# Mutating a nanobody against NifZ

The target was NifZ from Magnetospirillum gryphiswaldense: MVEAEASELYGPPAFEPGEKVHSIREIRNDGTYPGLAMGEFLIHRGDVGYVKSVGTYLNRFYVYAIDFVDRGMLVGMRTHEIESLEQPQ

The starting nanobody, numbered sequentially along its chain, was: EVQLVESGGGLVQPGGSLRLSCAASGGTSDSNIMGWFRQAPGKEREFVAAITLDTGKTAYADSVKGRFTISADNSKNTAYLQMNSLKPEDTAVYYCAKIRWIRFPDWGQGTLVTVSS

Predicted starting complex, target first:
Amino acid sequence: MVEAEASELYGPPAFEPGEKVHSIREIRNDGTYPGLAMGEFLIHRGDVGYVKSVGTYLNRFYVYAIDFVDRGMLVGMRTHEIESLEQPQ
Amino acid sequence: EVQLVESGGGLVQPGGSLRLSCAASGGTSDSNIMGWFRQAPGKEREFVAAITLDTGKTAYADSVKGRFTISADNSKNTAYLQMNSLKPEDTAVYYCAKIRWIRFPDWGQGTLVTVSS
Repeated sequence: MVEAEASELYGPPAFEPGEKVHSIREIRNDGTYPGLAMGEFLIHRGDVGYVKSVGTYLNRFYVYAIDFVDRGMLVGMRTHEIESLEQPQ
Repeated sequence: EVQLVESGGGLVQPGGSLRLSCAASGGTSDSNIMGWFRQAPGKEREFVAAITLDTGKTAYADSVKGRFTISADNSKNTAYLQMNSLKPEDTAVYYCAKIRWIRFPDWGQGTLVTVSS
């Protein structure tokens, strides 16, 4: 049985608050993180963090507030920018 | 849904001052950061200033430090940008933002500031 493909919001979030994840993307400051200059790296691929909260953006997709504990930063991440470290491989 | 109402833009002479306001209303106020960005013609949008509403911590772009001051009135969900010693290079559309998540702000409509020598 194939799930509906309309938008992320027709299904539940892929990650839960408290879940351990890591980034699969290099993320640069687009200016929305005021503690660093624009264009500076915020998050490197492999950085570990924990889901603090989940919200919706533009009524189309989930945004996860990820607490990247070793960097001391709370950064918004899309579903396809992170992977669980708690799910079986 | 969050609505951002900007005011205070206009035409000013070099060395002059303007004060921008951005009131957030509607929806829930679950964001902790309000800020200002600007976009000059033919240029990318750039960060200007931000304030963390519950701590009062501020950040500024190097190009505006010492001239611009961001402040907030938490009781009104309003951020202010005091712009002093304005220069022609400050000419831009100024956008208020409420940042629920880093990278995913809610944007205002923008207000034009023109500094004409």

All structures and outcomes here were computed predictions, and no binding was measured.

## P105L

We begin in the binder's CDR3 with P105L, which was predicted to impair binding relative to the starting design. Pro105 had rested against target Thr32, with its backbone hydrogen-bonded to target Tyr57. With leucine there, the nanobody could not be placed reliably. Proline restricts the backbone, so the loop may have needed that stiffness in this sequence context. The starting design remained the incumbent, our best so far.

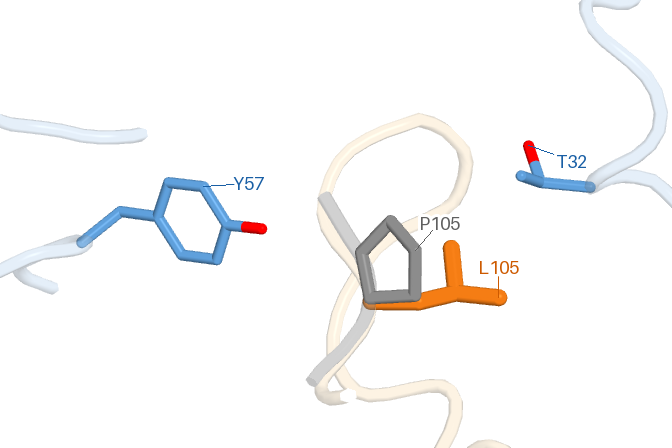
P105L is shown with the old side chain in gray, the new one in orange, and target Thr32 and Tyr57 in blue. These views use one predicted model apiece and draw its polar contacts as dashes; the discussion ignores those that don't recur across predictions.

## R100K

The CDR3 mutation R100K left predicted affinity about the same. Arg100 had only grazed target Thr56 and Tyr57, and lysine made no consistent contact, although binder Ile33 picked up packing against target Pro34. Exchanging one positive side chain for another at so marginal a contact apparently mattered little, and the incumbent stayed.

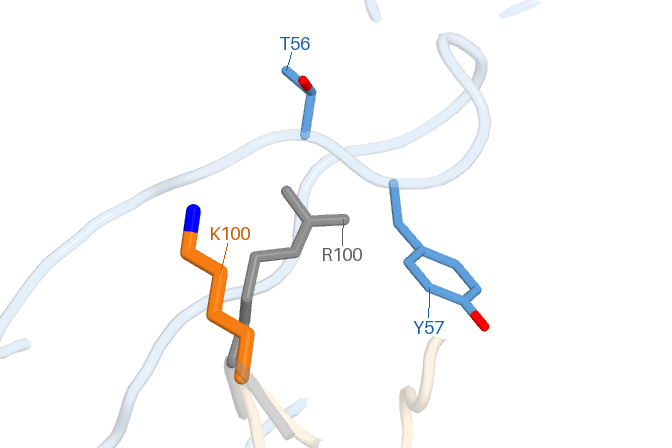
R100K is shown beside target Thr56 and Tyr57.

## R103L

With R103L, also in CDR3, predicted affinity decreased sharply. Consider what the arginine had been doing: it packed against target Ile27 and Val75, hydrogen-bonded to the backbone of target Gly76, and formed a salt bridge with target Glu81. Its own backbone bonded to target Thr32. The mutant had no dependable binding mode and was dropped. Leucine can pack, but it lacks arginine's reach, charge and side-chain donors, any of which may have mattered.

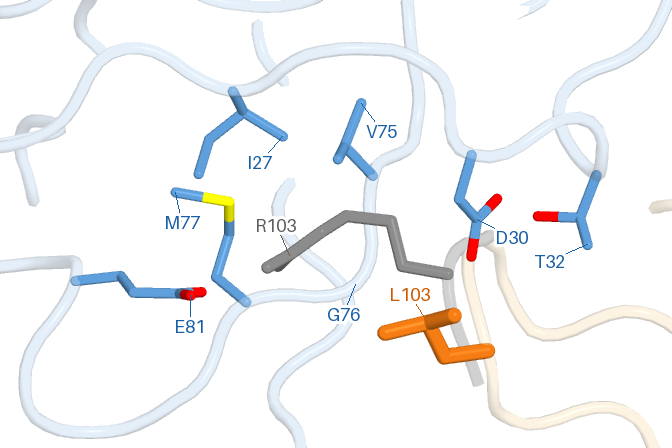
R103L is shown among target Ile27, Thr32, Val75, Gly76 and Glu81.

## D106M

At the end of CDR3, D106M was computed to be roughly neutral. Asp106 had just brushed target Tyr57, whereas the longer, nonpolar methionine lay against both Tyr57 and Leu58 of the target. The contacts did not explain why this added packing brought no benefit. The incumbent kept its aspartate.

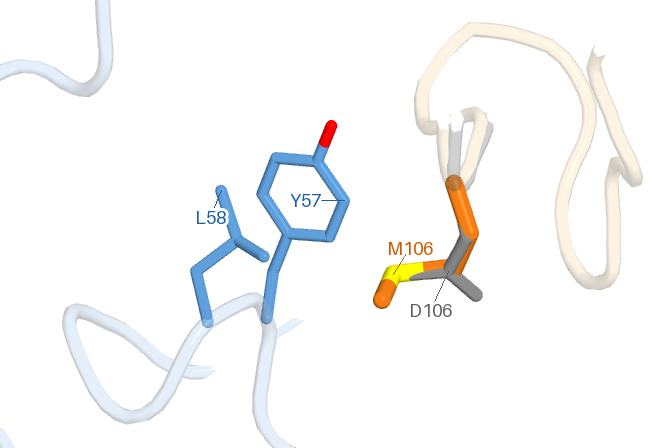
D106M is shown with target Tyr57 and Leu58.

## D106E

The D106E mutant was predicted to bind about as well as the incumbent. Glutamate preserved the negative charge on a longer side chain, and the faint contact with target Tyr57 gave way to nothing persistent. Together with methionine, this suggested that little depended on position 106. The mutation was not kept.

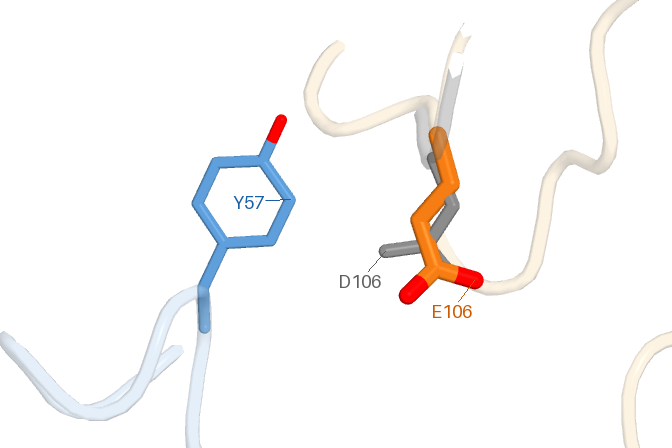
D106E is shown next to target Tyr57.

## F104K

F104K, in CDR3, was computed to be highly unfavorable. Phe104 had nestled among target Tyr57, Phe61, Val63, Gly76 and Arg78, and with lysine no convincing complex emerged. A flexible, positive side chain was probably a poor substitute for an aromatic ring on this largely nonpolar patch, especially near an arginine. The incumbent stood.

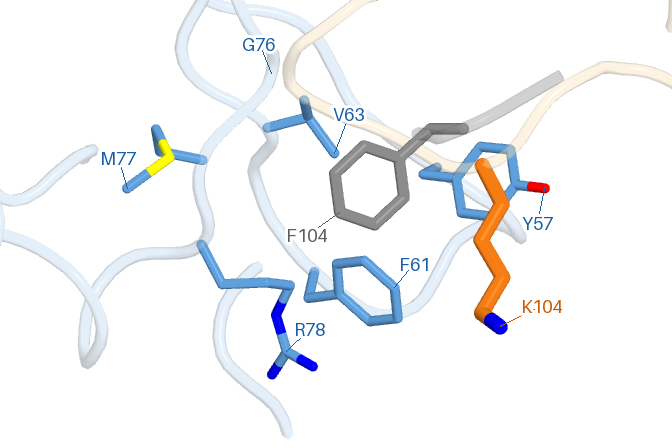
F104K is laid onto the earlier design's pose, near target Tyr57, Phe61, Val63 and Arg78.

## I99K+F104W+P105L

Three CDR3 mutations together, I99K+F104W+P105L, were predicted to improve binding, and this mutant became the incumbent. The nanobody shifted on the target. Where Ile99 had packed against target Thr32, Lys99 only skimmed target Thr32 and Tyr33. Trp104 left the patch that phenylalanine had occupied, instead packing against target Thr32 and hydrogen-bonding to it. Leu105 gave up proline's contact with Thr32 and its backbone hydrogen bond, and covered target Tyr57 and Val63, part of the vacated patch.

The neighbors adjusted too. Binder Ile33 gained target Tyr33 and Pro34, and binder Phe47 gained target Thr32. Binder Ile102 lost target Val75 and its backbone bond to target Gly76, while binder Arg103 lost its backbone bond to Thr32.

Recall that P105L alone had been computed to be unfavorable. The mutations probably worked through a shared rearrangement, and this comparison could not credit any one of them.

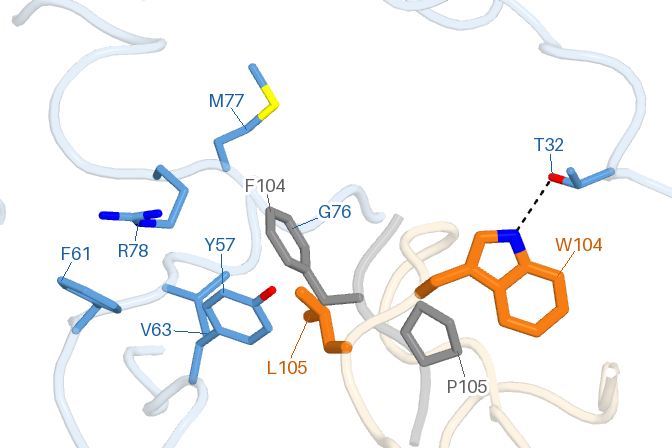
F104W+P105L is shown with target Thr32, Tyr57, Phe61 and Val63.

## W104H

Made on the new incumbent, W104H was expected to give a much weaker binder. Trp104 had supplied both packing and a hydrogen bond at target Thr32, and the histidine mutant found no well-defined position on NifZ. Histidine can also hydrogen-bond, so the larger surface or particular geometry of the indole may have been what counted. Tryptophan stayed.

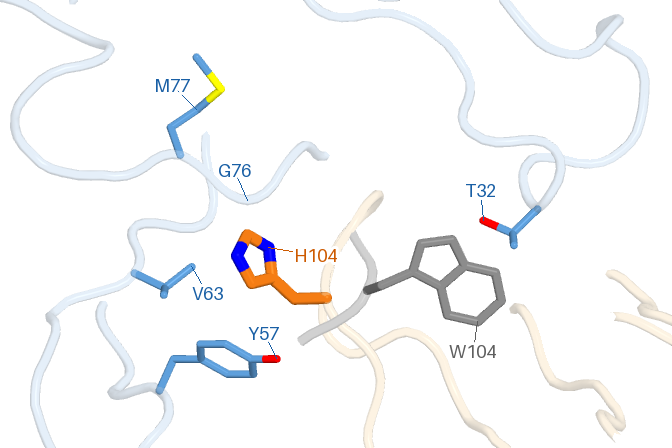
W104H is shown near target Thr32, Tyr57 and Val63.

## K99I

The reversion K99I was predicted to impair binding severely. Lys99 had made only glancing contact with target Thr32 and Tyr33, yet restoring isoleucine left the complex uncertain. Those contacts did not account for so large an effect. Still, this single change showed that the prediction depended on lysine when Trp104 and Leu105 were present, and Lys99 was retained.

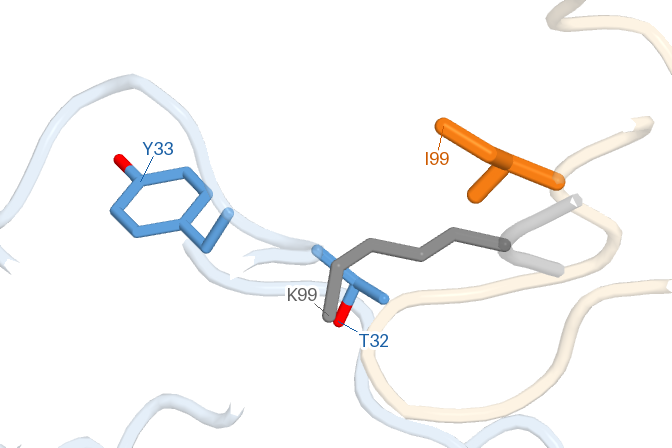
K99I is shown beside target Thr32 and Tyr33.

## I33W+R100F+R103H

For I33W+R100F+R103H, spanning CDR1 and CDR3, predicted affinity decreased greatly. In the incumbent, binder Ile33 lay against target Tyr33 and Pro34, and Arg100 hydrogen-bonded to the backbone of target Thr56. Arg103 retained its packing and its polar links to target Gly76 and Glu81. The mutant could not be positioned with confidence and was discarded. Losing Arg103 was a plausible cause, given R103L, but the bulky rings at 33 and 100 could also have contributed.

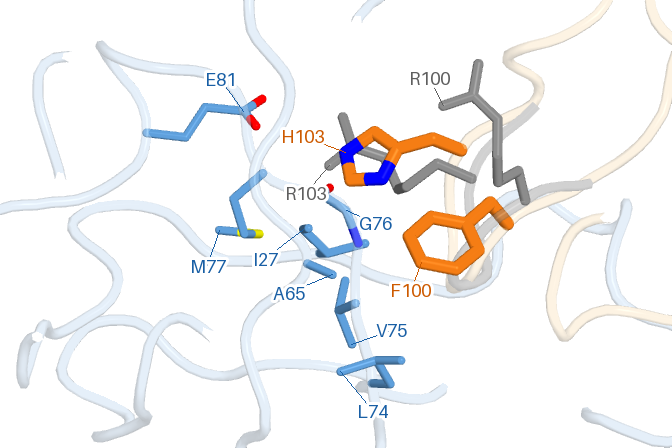
R100F+R103H is laid onto the earlier design's pose, with target Ile27, Val75, Gly76 and Glu81.

## W101L

The CDR3 mutant W101L was predicted to bind worse. The incumbent's Trp101 spread across target Gly55, Val63, Tyr64, Ala65, Leu74, Val75 and Gly76, and shared a backbone-to-backbone hydrogen bond with Gly76. Leucine preserved that bond and part of the packing, but no longer reached Gly55, Val63 or Tyr64. It seemed too small to cover this hydrophobic surface, and was not adopted.

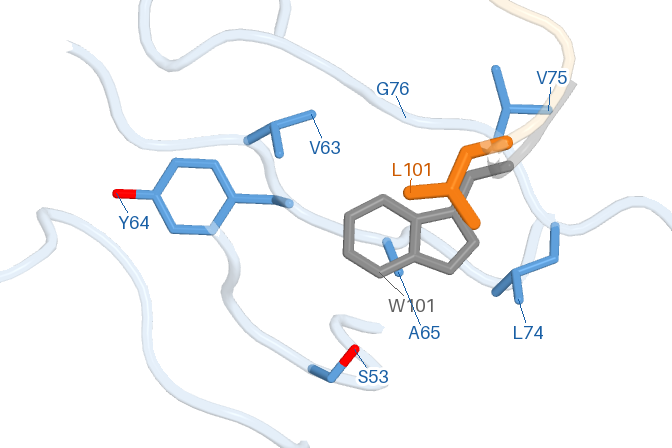
W101L is shown against target Val63, Tyr64, Ala65, Leu74, Val75 and Gly76.

## W101V

At the same position, W101V was computed to be strongly unfavorable. In place of tryptophan's broad packing and backbone bond to target Gly76, there was no trustworthy interface to inspect. Valine is smaller than leucine and branches next to the backbone, so it may have surrendered more surface while also disturbing the loop. The incumbent was unchanged.

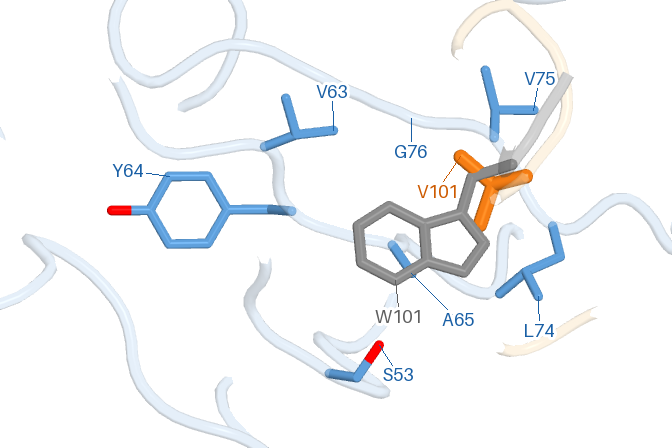
W101V is shown with target Val63, Ala65, Leu74 and Gly76.

## A50M+R100E+L105M

The mutant A50M+R100E+L105M was expected to be a far weaker binder. Ala50, in CDR2, had touched target Pro34, Arg100 had bonded to the backbone of target Thr56, and Leu105 had covered target Tyr57 and Val63. No reliable arrangement replaced these contacts. The charge reversal at 100 or a poor fit of either methionine could have been responsible, but their effects could not be separated. None was carried forward.

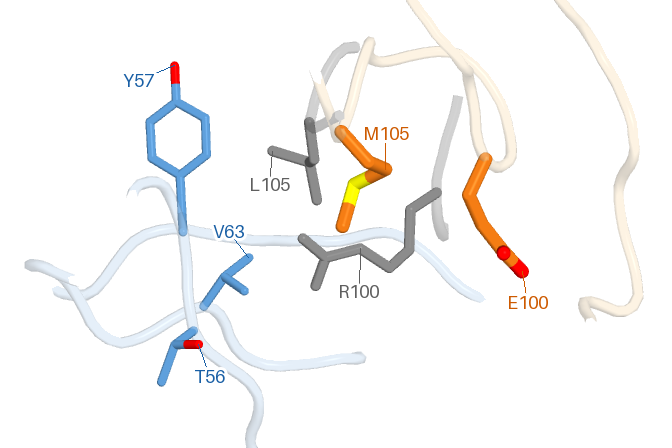
R100E+L105M is laid onto the earlier design's pose, beside target Thr56, Tyr57 and Val63.

## I102A

With I102A in CDR3, predicted affinity increased, and the mutant became the incumbent. Ile102 had packed against target Tyr33 and Met73, whereas alanine only lightly touched target Leu42, Met73 and Leu74. Binder Arg103 also came near target Arg25, another positive charge. Neither change offered an obvious explanation. Perhaps removing a branched side chain let the rearranged loop settle more comfortably.

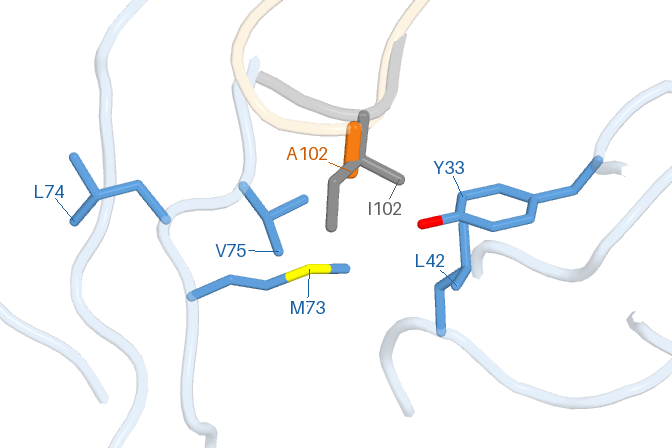
I102A is shown among target Tyr33, Leu42, Met73 and Leu74.

## A50P

In CDR2, A50P was computed to be favorable, and it joined the incumbent. Alanine had contacted target Pro34, while proline sat against target Thr32. Binder Ile33 likewise moved from target Tyr33 and Pro34 to Thr32, which binder Phe47 ceased to touch. Meanwhile, binder Lys99 gained a salt bridge with target Asp30 and a hydrogen bond to target Thr32. The rigid proline may therefore have helped indirectly, adjusting the fit so that the lysine's charge found partners.

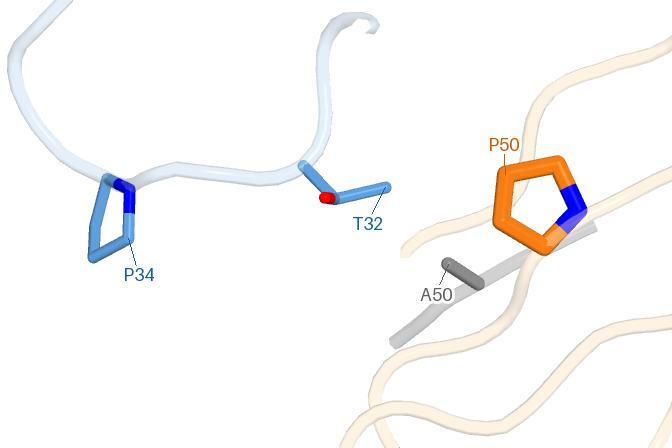
A50P is shown with target Thr32 and Pro34.

## K99I+A102I+W104F

Restoring three starting residues with K99I+A102I+W104F was predicted to impair binding greatly. In the incumbent, Lys99 engaged target Asp30 and Thr32, Ala102 now rested against target Tyr33, and Trp104 hydrogen-bonded to target Asp30. The mutant yielded no credible placement and was set aside. Isoleucine and phenylalanine side chains cannot make those polar bonds, which may explain the result, although the added bulk at 102 could have shared the blame.

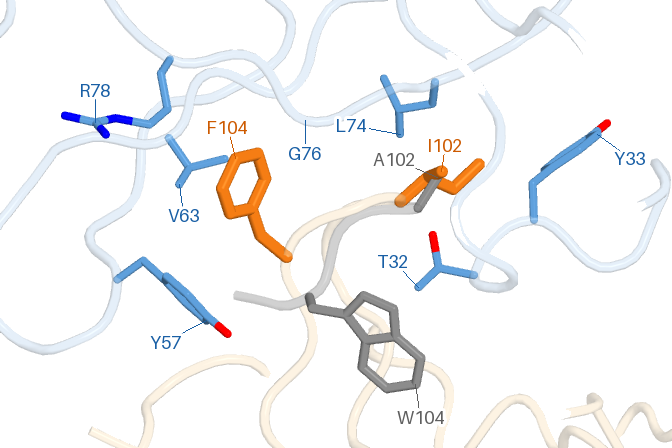
A102I+W104F is shown near target Thr32, Tyr33, Tyr57 and Val63.

## K99I+A102I+L105P

Another set of reversions, K99I+A102I+L105P, gave a mutant predicted to bind much worse. The nanobody shifted, and contacts from the starting design returned. Ile99 packed against target Thr32, without lysine's salt bridge or hydrogen bond. Ile102 kept target Tyr33, adding target Val75 and a backbone bond with target Gly76. Pro105 traded leucine's packing at target Tyr57 and Val63 for contact with Thr32 and a backbone bond to Tyr57.

Elsewhere, the binder's own Asp30 reached target Ser53 and Leu74, and binder Ile33 moved from target Thr32 to Pro34. Binder Pro50 lost target Thr32, and binder Trp101 lost target Tyr64. The contacts gained apparently did not make up for those lost, and the incumbent stayed.

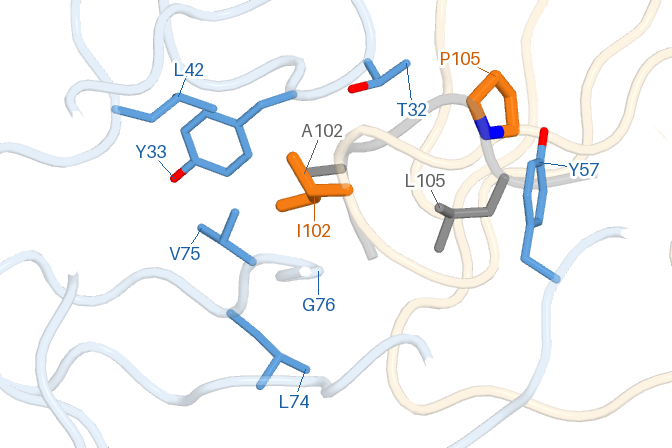
A102I+L105P is shown with target Thr32, Tyr33, Tyr57, Val75 and Gly76.

## W101F

The aromatic swap W101F was expected to produce a weaker binder. Phenylalanine maintained the backbone bond to target Gly76 and packed against target Ala65, Leu74, Val75 and Gly76. Like leucine, however, it lost target Gly55, Val63 and Tyr64. A new hydrogen bond from binder Glu1 to the backbone of target Leu58 evidently did not compensate. An aromatic ring alone seemed insufficient without tryptophan's size, so Trp101 remained.

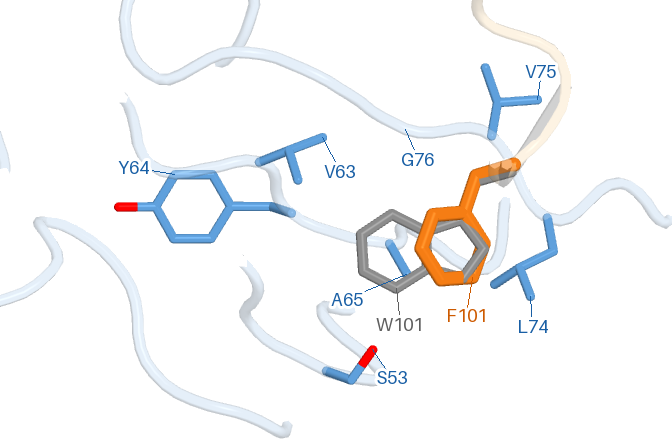
W101F is shown against target Val63, Tyr64, Ala65, Leu74 and Gly76.

## A50P+I99K+I102A+F104W+P105L

The best design overall carried A50P+I99K+I102A+F104W+P105L and was predicted to bind far better than the starting nanobody, with a confidently modelled interface.

Its sequence was: EVQLVESGGGLVQPGGSLRLSCAASGGTSDSNIMGWFRQAPGKEREFVAPITLDTGKTAYADSVKGRFTISADNSKNTAYLQMNSLKPEDTAVYYCAKKRWARWLDWGQGTLVTVSS

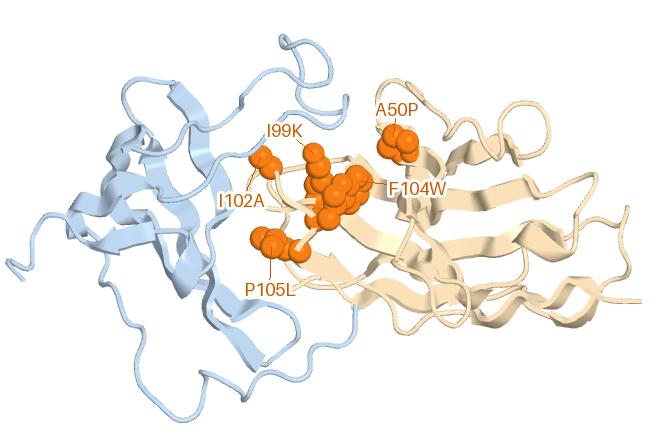
The whole final complex is shown with the target in pale blue, the binder in pale orange, and side chains that differ from the start as orange spheres.

So what did NifZ want from a binder? The predictions favored an interface carried mainly by CDR3, with two anchors present from the start. Tryptophan at 101 covered the hydrophobic surface around target Val63, Ala65 and Val75 while its backbone paired with target Gly76. Arginine at 103 combined packing against target Ile27 and Val75 with a salt bridge to target Glu81.

Around those anchors, the predictions favored a combination: lysine at 99 and tryptophan at 104 as partners for the polar loop containing target Asp30 and Thr32, with leucine at 105 covering target Tyr57 and Val63. In that setting, they preferred a small alanine at 102 and proline at 50. Arg100 contributed a hydrogen bond to the backbone of target Thr56, though it was never changed alone in that arrangement. Position 106 tolerated both replacements tried in the starting design.

The predictions argued against shrinking Trp101, replacing Arg103, or putting lysine or histidine at 104. They also disfavored splitting up Lys99, Trp104 and Leu105, since a residue that suited one arrangement of the loop could be unfavorable without its partners.